# Side-chain replacements in a nanobody against a DUF3303 protein

The target was a DUF3303 domain-containing protein from Candidatus Scatomorpha, possibly represented here by a single domain. Its site combined a helical region, bearing hydrophobic and acidic side chains, with neighboring strands and loops. Nothing was measured experimentally: all structures and binding effects were computational predictions.

Target sequence: MYRVYFIYPKDSKRFDENGLRPWVDWVLARLGSDCLGGGCGHADFVDTQPVFGTNFRALAYFDFSDRLFAFDTFNKNDFVAILDKMLDFTDKPPIIQGVFVD

Starting nanobody sequence: QVQLQESGGGLVQAGGSLRLSCAASGYTVSTATMGWYRQAPGKEREFVAAIRLDGRTNYADSVKGRFTISRDNAKNTVYLQMNSLKPEDTAVYYCAAFGGPIFNPFYWGQGTQVTVSS

Backbone model:
């Protein structure tokens, strides 16, 4: 399984907390059955052990069968529109990171 | 190869105006969201303005009413008109295109320096 994370930096001037889930749901609908699933979460800003401070504000993830299929699925589903749609809730580019999930 | 080239930066007095240009090659500016970001020394790169696929515009609160982003598709160029400049606007200004592939999603220019003297 291959997971694509969208990691939203904590220093963004604008981040509408209520916009992330609708964006994820919109992306899942666009990717359809080629995506195995996805979700999102907001960082815990508590800075106490065992939870130390966060380097991000929020993340989203989307799961795929493998790396090449993830690339193809995003590209064939108008990835430019997916990037544009993020401006509904934030103005700072995310870090996008792929992970091989065991 | 995609290149974004900024121009129009320089030294200007507070209250003055500048127009930045971002000329694209190897990329069509009408096919993606185009944006301007800026970075002052010792600070993080911050959003300034964007012009979206459908022509809607977004502005940082600090520049609303002073800056205007526009796109000229015939010249394959994006502009940032900056009016009523303040010393706080001093930064390197970067053009961005939201049009790359999933693991390199943004094209960035090299930047142009804007310096606003008091």
């Amino acid at each position: 399984m291959y997971r694509v994370y969208f990691i939203y930096p904590k220093d963004s001037k604008r981040f509408d907390e209520n916009g992330l889930r609708p964006w994820v749901d919109w992306v899942l609908a666009r990717l359809g059955s080629d995506c195995l699933g996805g979700g999102c979460g907001h960082a815990d800003f508590v800075d106490t052990q065992p939870v130390f401070g966060t380097n991000f504000r929020a993340l989203a993830y989307f799961d795929f069968s493998d790396r090449l299929f993830a690339f193809d699925t995003f590209n064939k589903n108008d990835f430019v529109a997916i990037l544009d749609k993020m401006l509904d809730f934030t103005d700072k580019p995310p870090i996008i990171q792929g992970v091989f999930v065991d | 190869q995609v290149q974004l080239q900024e121009s129009g930066g320089g030294l200007v007095q507070a209250g003055g105006s500048l127009r930045l240009s971002c000329a694209a090659s190897g990329y069509t500016v009408s096919t993606a969201t185009m944006g301007w970001y800026r970075q002052a020394p010792g600070k993080e790169r911050e959003f300034v303005a964007a012009i979206r696929l459908d022509g809607r515009t977004n502005y940082a609160d600090s520049v609303k009413g002073r800056f205007t982003i526009s796109r000229d598709n015939a010249k394959n160029t994006v502009y940032l008109q900056m009016n009523s400049l303040k010393p706080e606007d001093t930064a390197v200004y970067y053009c961005a295109a939201f049009g790359g592939p999933i693991f390199n999603p943004f094209y960035w220019g090299q930047g142009t320096q804007v310096t606003v003297s008091s």

Residues are numbered sequentially along each chain, without an antibody numbering scheme. All replacements were in the binder, and each variant was built on and compared with the best design so far.

## Gly100 to Arg and Pro101 to Arg

Replacing Gly100 and Pro101 with Arg tightened the binder's predicted hold. Both CDR3 residues had only grazed target Phe79, whereas Arg100 packed against target Val80 and Arg101 against Asn75, probably helped by their longer reach. Binder Thr33 and Phe98 also gained packing against target Asp84, while Phe103 lost several contacts. Both replacements were carried forward.

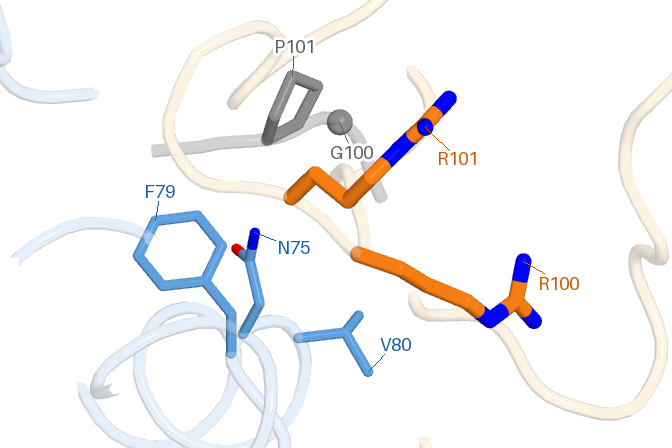
Arg replacing Gly100 and Pro101 near target Asn75, Phe79 and Val80, with old side chains (overlaid on the new pose) gray, new ones orange and target residues blue. Each close-up shows one of several predicted models, with close polar atoms joined by dashes; a bond that most other predictions lack is treated as absent in the text.

## Leu53 to Arg and Asn58 to Lys

For Leu53 to Arg with Asn58 to Lys, the computed verdict was strongly unfavorable. In CDR2, Leu53 had packed against target Val80, Ala81 and Asp84, and Asn58 had hydrogen-bonded to the backbone of target Leu87. No reliable pose emerged; long cationic side chains may have suited these close contacts poorly.

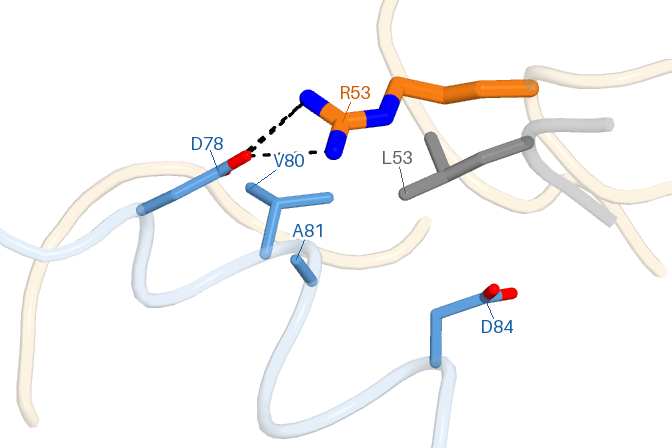
Leu53 to Arg beside target Asp78, Val80, Ala81 and Asp84.

## Pro105 to Val and Phe106 to Asp

Introducing Pro105 to Val and Phe106 to Asp brought a steep decline in predicted binding. Pro105 had rested on target Phe79 and Ile96, and Phe106 on Leu83, Pro93 and Pro94. The variant could not be placed confidently, plausibly because a carboxylate is costly to bury against such a nonpolar surface.

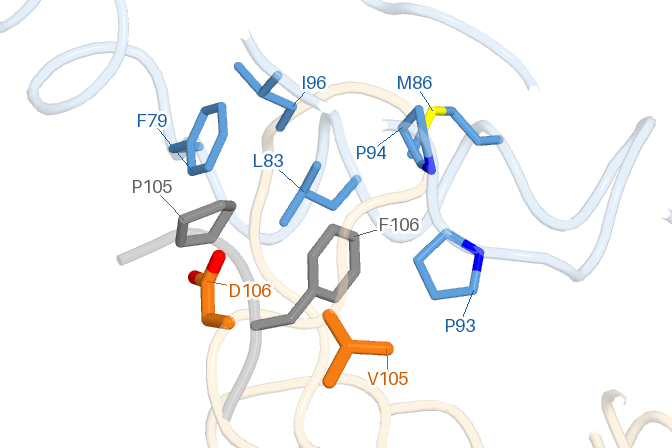
Pro105 to Val and Phe106 to Asp, overlaid on the earlier pose near target Phe79, Leu83, Pro93 and Ile96.

## Phe98 to Trp and Arg101 to His

Phe98 to Trp with Arg101 to His amounted to a large loss for modeled binding. Trp98 kept Phe98's contacts with target Leu83 and Leu87 but exchanged Asp84 for Met86 and Pro93. His101 met target Phe71 instead of Asn75. Packing remained extensive, so the contacts did not readily explain the loss.

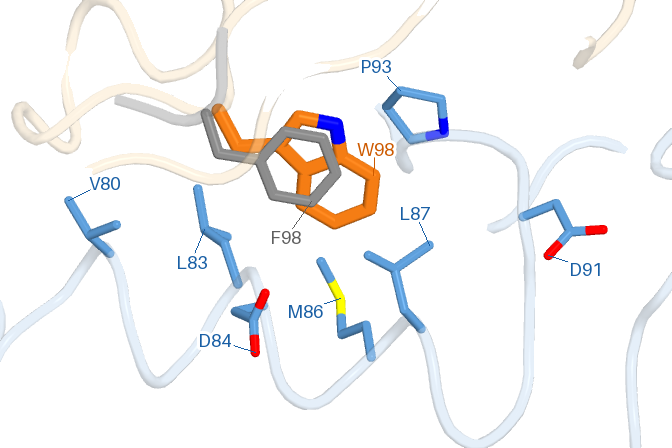
Phe98 to Trp among target Leu83, Asp84, Met86, Leu87 and Pro93.

## Arg101 to Leu and Phe103 to Ser

When Arg101 to Leu and Phe103 to Ser were modeled, the complex was stabilized. Leu101 packed against target Asn75 as Arg had, and neither Phe nor Ser at 103 made a lasting contact. The contacts left the gain unexplained, though shedding an unused aromatic ring may have helped. Both replacements were retained.

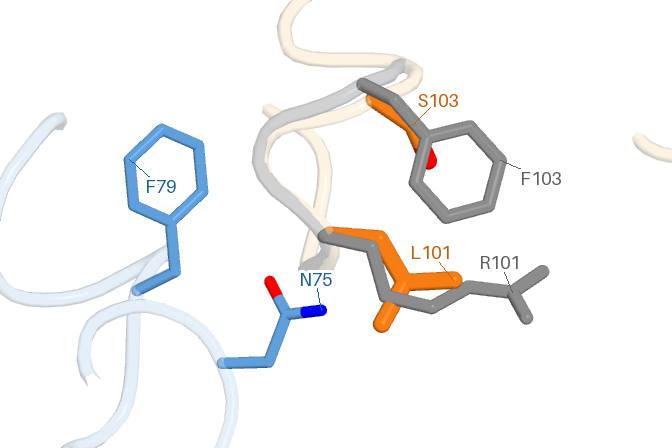
Arg101 to Leu and Phe103 to Ser near target Asn75 and Phe79.

## Arg52 to Tyr and Ile102 to Met

With Arg52 to Tyr and Ile102 to Met, predicted association was strongly disfavored relative to the best design so far. Arg52 had formed salt bridges with target Asp84 and Asp88, which neutral Tyr cannot reproduce. Ile102 had packed against target Phe71, Phe74, Phe79 and Ile96. Either change could have accounted for the uncertain pose.

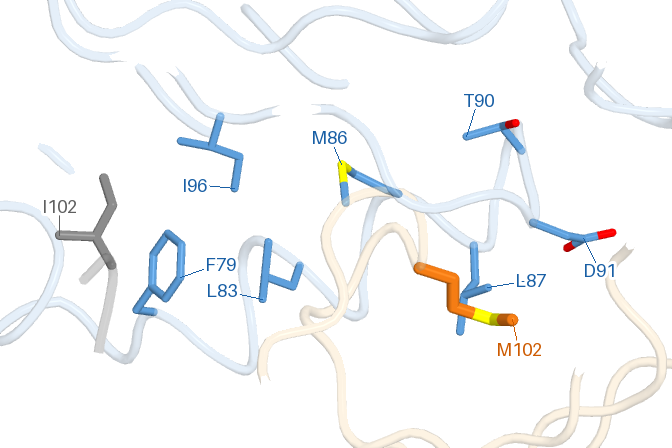
Ile102 to Met, overlaid on the earlier pose with target Phe79, Leu83, Met86 and Ile96.

## Phe98 to Tyr and Phe106 to Leu

Phe98 to Tyr with Phe106 to Leu left the predicted hold much looser. The two rings had shared target Leu83, with Phe98 also covering Asp84 and Leu87. No dependable pose was found, perhaps because an added hydroxyl or a smaller side chain disturbed this largely hydrophobic fit.

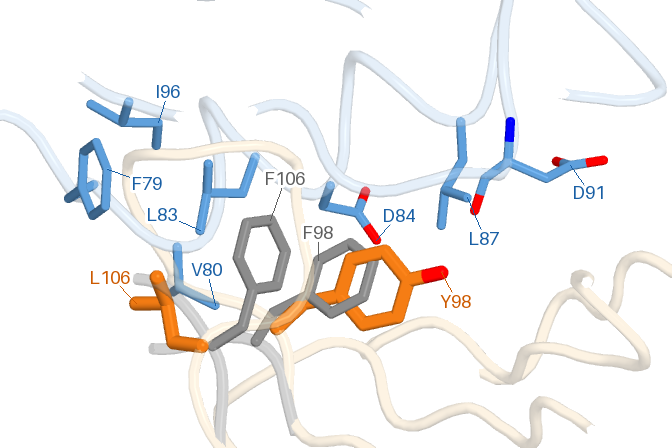
Phe98 to Tyr and Phe106 to Leu, overlaid on the earlier pose near target Leu83, Asp84, Leu87 and Ile96.

## Ile102 to Gly and Pro105 to Ser

The computed verdict on Ile102 to Gly with Pro105 to Ser was heavily unfavorable. Gly102 merely brushed target Phe71, and Ser105 scarcely reached Leu83 and Ile96. Binder Leu101 left target Asn75 for Phe71, Phe74 and Phe79, while Arg100 lost target Val80. The loop appeared to rearrange over the vacated patch without making up the loss.

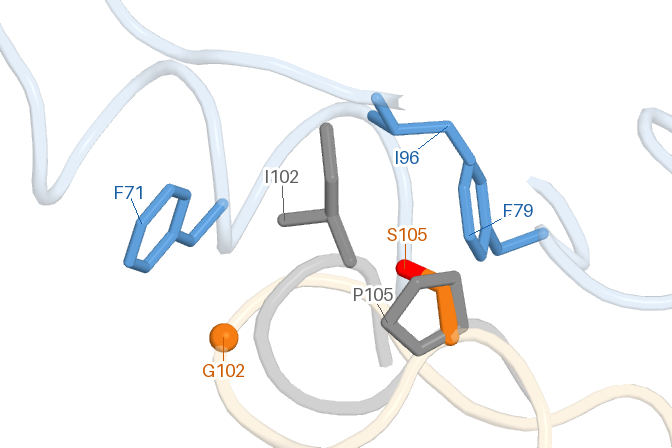
Ile102 to Gly and Pro105 to Ser near target Phe71, Phe79 and Ile96, with the old binder overlaid on the new pose.

## Thr33 to Gln and Asn58 to Asp

Introducing Thr33 to Gln and Asn58 to Asp sharply reduced predicted binding, and the pose became unreliable. Thr33, in CDR1, had hydrogen-bonded to target Asp84, a contact for which Gln may have been too long. Asp58 lacked the amide donor that Asn had probably offered the backbone of target Leu87.

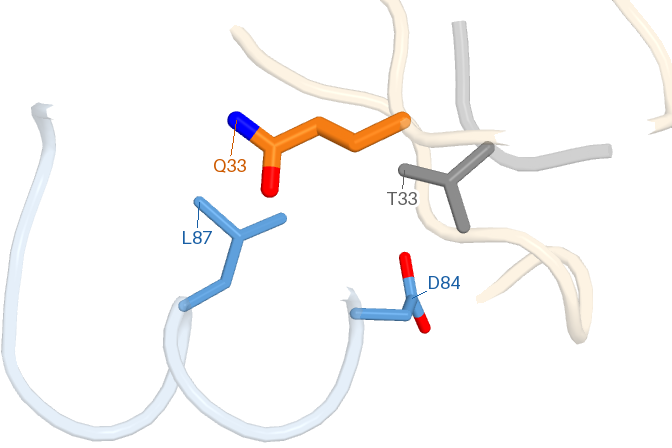
Thr33 to Gln beside target Asp84 and Leu87.

## Arg100 to Lys and Phe106 to Ser

Arg100 to Lys with Phe106 to Ser was a major loss for modeled binding, with no convincing pose. Lys preserved the charge of the residue that had lain against target Val80. Ser was the more drastic change, presumably being too small and polar to cover target Leu83, Pro93 and Pro94.

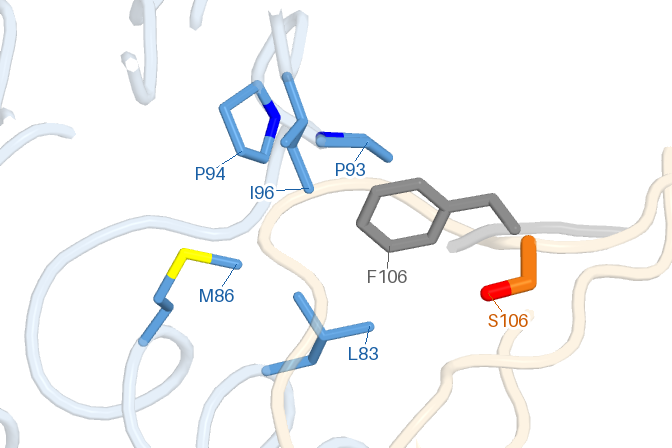
Phe106 to Ser, overlaid on the earlier pose near target Leu83, Pro93 and Pro94.

## Thr33 to His and Leu53 to Asn

When Thr33 to His and Leu53 to Asn were modeled, the complex was greatly destabilized and its arrangement uncertain. Both original residues had contacted target Asp84. His may have crowded it, while polar Asn probably matched target Val80 and Ala81 less well than Leu.

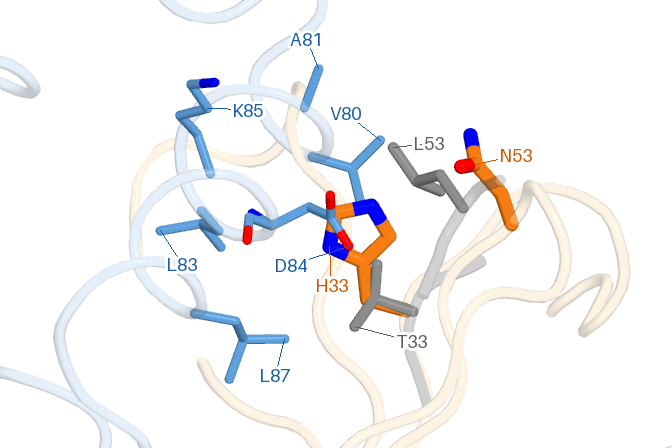
Thr33 to His and Leu53 to Asn, overlaid on the earlier pose near target Val80, Ala81 and Asp84.

## Thr33 to Arg and Phe106 to Leu

For the binder carrying Thr33 to Arg and Phe106 to Leu, predicted association fell far below the best design so far. Arg might have paired with target Asp84 in place of Thr's hydrogen bond, but no trustworthy pose appeared. Its bulk, or the missing ring against target Pro93 and Pro94, may have been responsible.

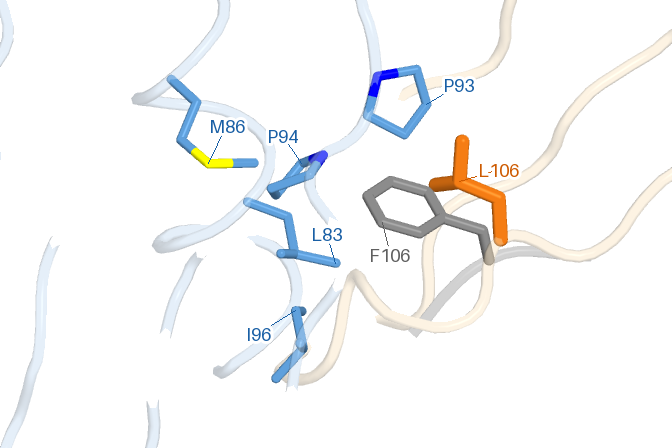
Phe106 to Leu, overlaid on the earlier pose near target Leu83, Pro93 and Pro94.

## Leu53 to Ala and Phe106 to Met

Leu53 to Ala with Phe106 to Met greatly loosened the predicted hold. Ala53 kept no steady contact, and Met106 only skimmed target Pro93. Binder Tyr37, Arg45 and Arg52 lost hydrogen bonds to target Asp91, Lys92 and Asp84, respectively, suggesting that hydrophobic packing had helped align these polar contacts.

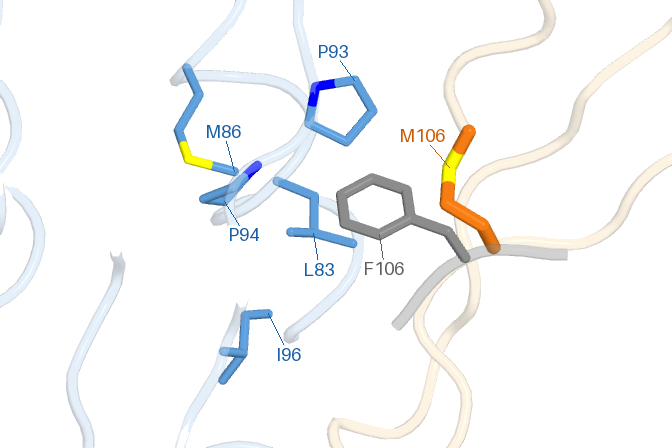
Phe106 to Met near target Leu83, Pro93 and Pro94.

## Thr33 to Ser and Leu53 to Ser

Replacing Thr33 and Leu53 with Ser drew a strongly unfavorable computed verdict and left the pose unresolved. Ser33 retained a hydroxyl, but both side chains shrank, probably removing packing against target Val80, Ala81 and Asp84.

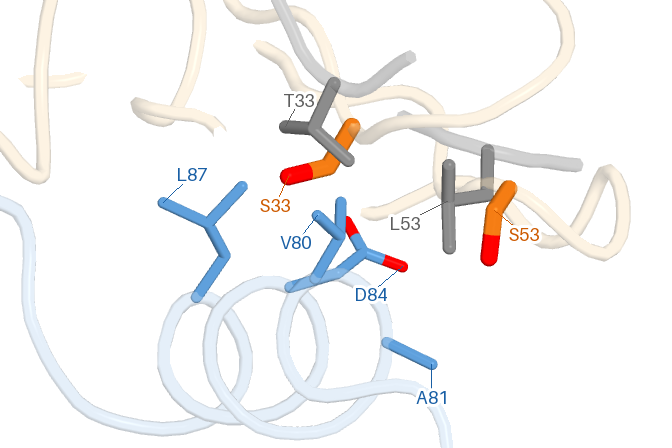
Ser replacing Thr33 and Leu53 near target Val80, Ala81, Asp84 and Leu87.

## Leu53 to Met and Leu101 to Met

Introducing Met for Leu53 and Leu101 produced no appreciable shift in predicted binding. Met53 preserved the packing on target Val80, Ala81 and Asp84 and the backbone hydrogen bond to Asp84; Met101 still met target Asn75. Similar size and hydrophobicity apparently sufficed, but the variant was not carried forward.

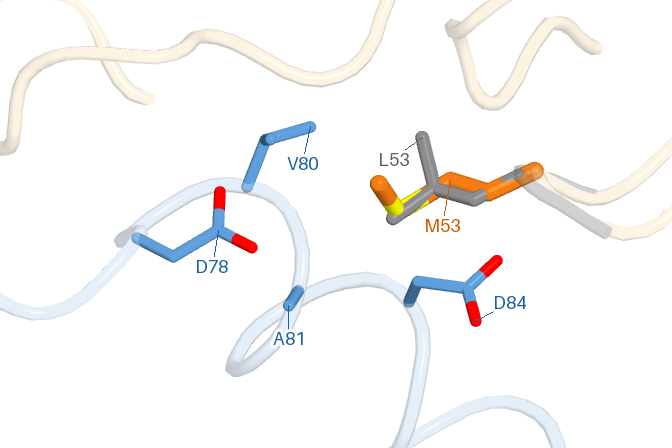
Leu53 to Met beside target Asp78, Val80, Ala81 and Asp84.

## Leu53 to Ser and Ile102 to Ala

Leu53 to Ser with Ile102 to Ala was a severe loss for modeled binding, yielding no credible pose. Shortening both probably weakened two separate hydrophobic contacts, one at target Val80 and Ala81, the other at Phe71, Phe74, Phe79 and Ile96.

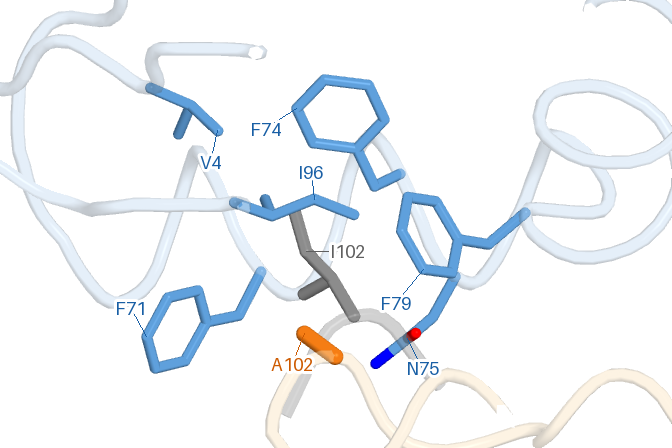
Ile102 to Ala near target Phe71, Phe74, Phe79 and Ile96.

## Phe98 to Gly and Phe106 to Leu

When Phe98 to Gly and Phe106 to Leu were modeled, the complex was strongly destabilized and could not be positioned with confidence. Removing both rings likely uncovered target Leu83 and Leu87, and Gly may also have made CDR3 more flexible.

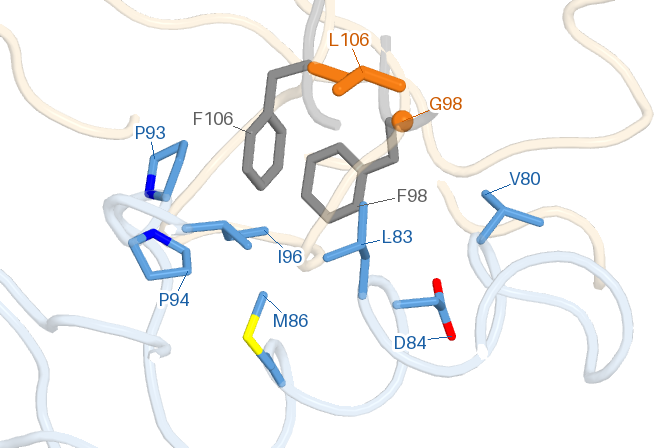
Phe98 to Gly and Phe106 to Leu, overlaid on the earlier pose near target Leu83, Asp84, Pro93 and Pro94.

## Leu101 to Arg and Ile102 to Val

With Leu101 to Arg and Ile102 to Val, predicted association was on par with the best design so far. Arg101 still packed against target Asn75. Val102 lost target Ile96 but kept Phe71, Phe74, Phe79 and the backbone hydrogen bond to Asn75, suggesting that a slightly smaller branched residue was enough. Neither replacement was adopted.

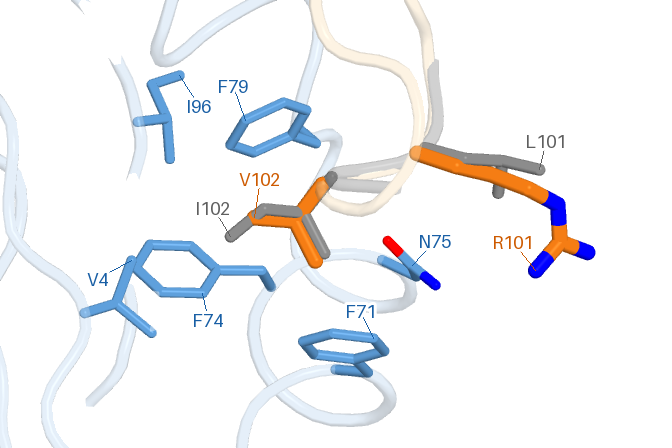
Leu101 to Arg and Ile102 to Val near target Phe71, Phe74, Asn75, Phe79 and Ile96.

## The final design

The best design overall carried Gly100 to Arg, Pro101 to Leu and Phe103 to Ser, all in CDR3. It was predicted to bind far better than the starting nanobody, with a confidently modeled interface.

Final sequence: QVQLQESGGGLVQAGGSLRLSCAASGYTVSTATMGWYRQAPGKEREFVAAIRLDGRTNYADSVKGRFTISRDNAKNTVYLQMNSLKPEDTAVYYCAAFGRLISNPFYWGQGTQVTVSS

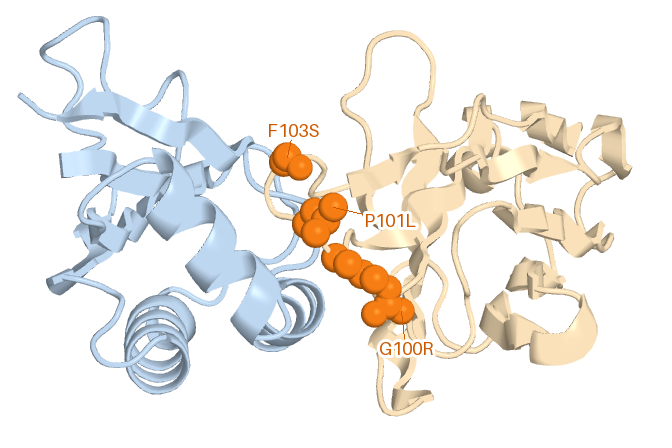
The final complex, with the target pale blue, the binder pale orange and side chains that differ from the start as orange spheres.

## What the target wants from a binder

Because replacements came in pairs, preferences at single positions remain inferences. The predictions favored a hydrophobic CDR3 surface: Phe98 over target Leu83 and Leu87, Phe106 over target Leu83, Pro93 and Pro94, and Pro105 beside Ile or Val at 102 on the patch around target Phe79. Position 53 suited Leu or Met against target Val80 and Ala81.

The favored designs also kept compact Thr33 at target Asp84, cationic Arg52 bridging target Asp84 and Asp88, and Asn58 at the backbone of target Leu87. Framework Tyr37, Arg45 and Trp108 held the target loop from Asp91 to Pro93, but were never varied. Arg100 added packing on target Val80, position 101 accommodated Leu, Met or Arg, and position 103 needed no aromatic ring.

The predictions argued against small or polar residues at 53, 102 and 105, and against every tested pair that replaced Thr33, Arg52, Asn58, Phe98 or Phe106. They favored preserving this core while varying CDR3 positions that made little contact.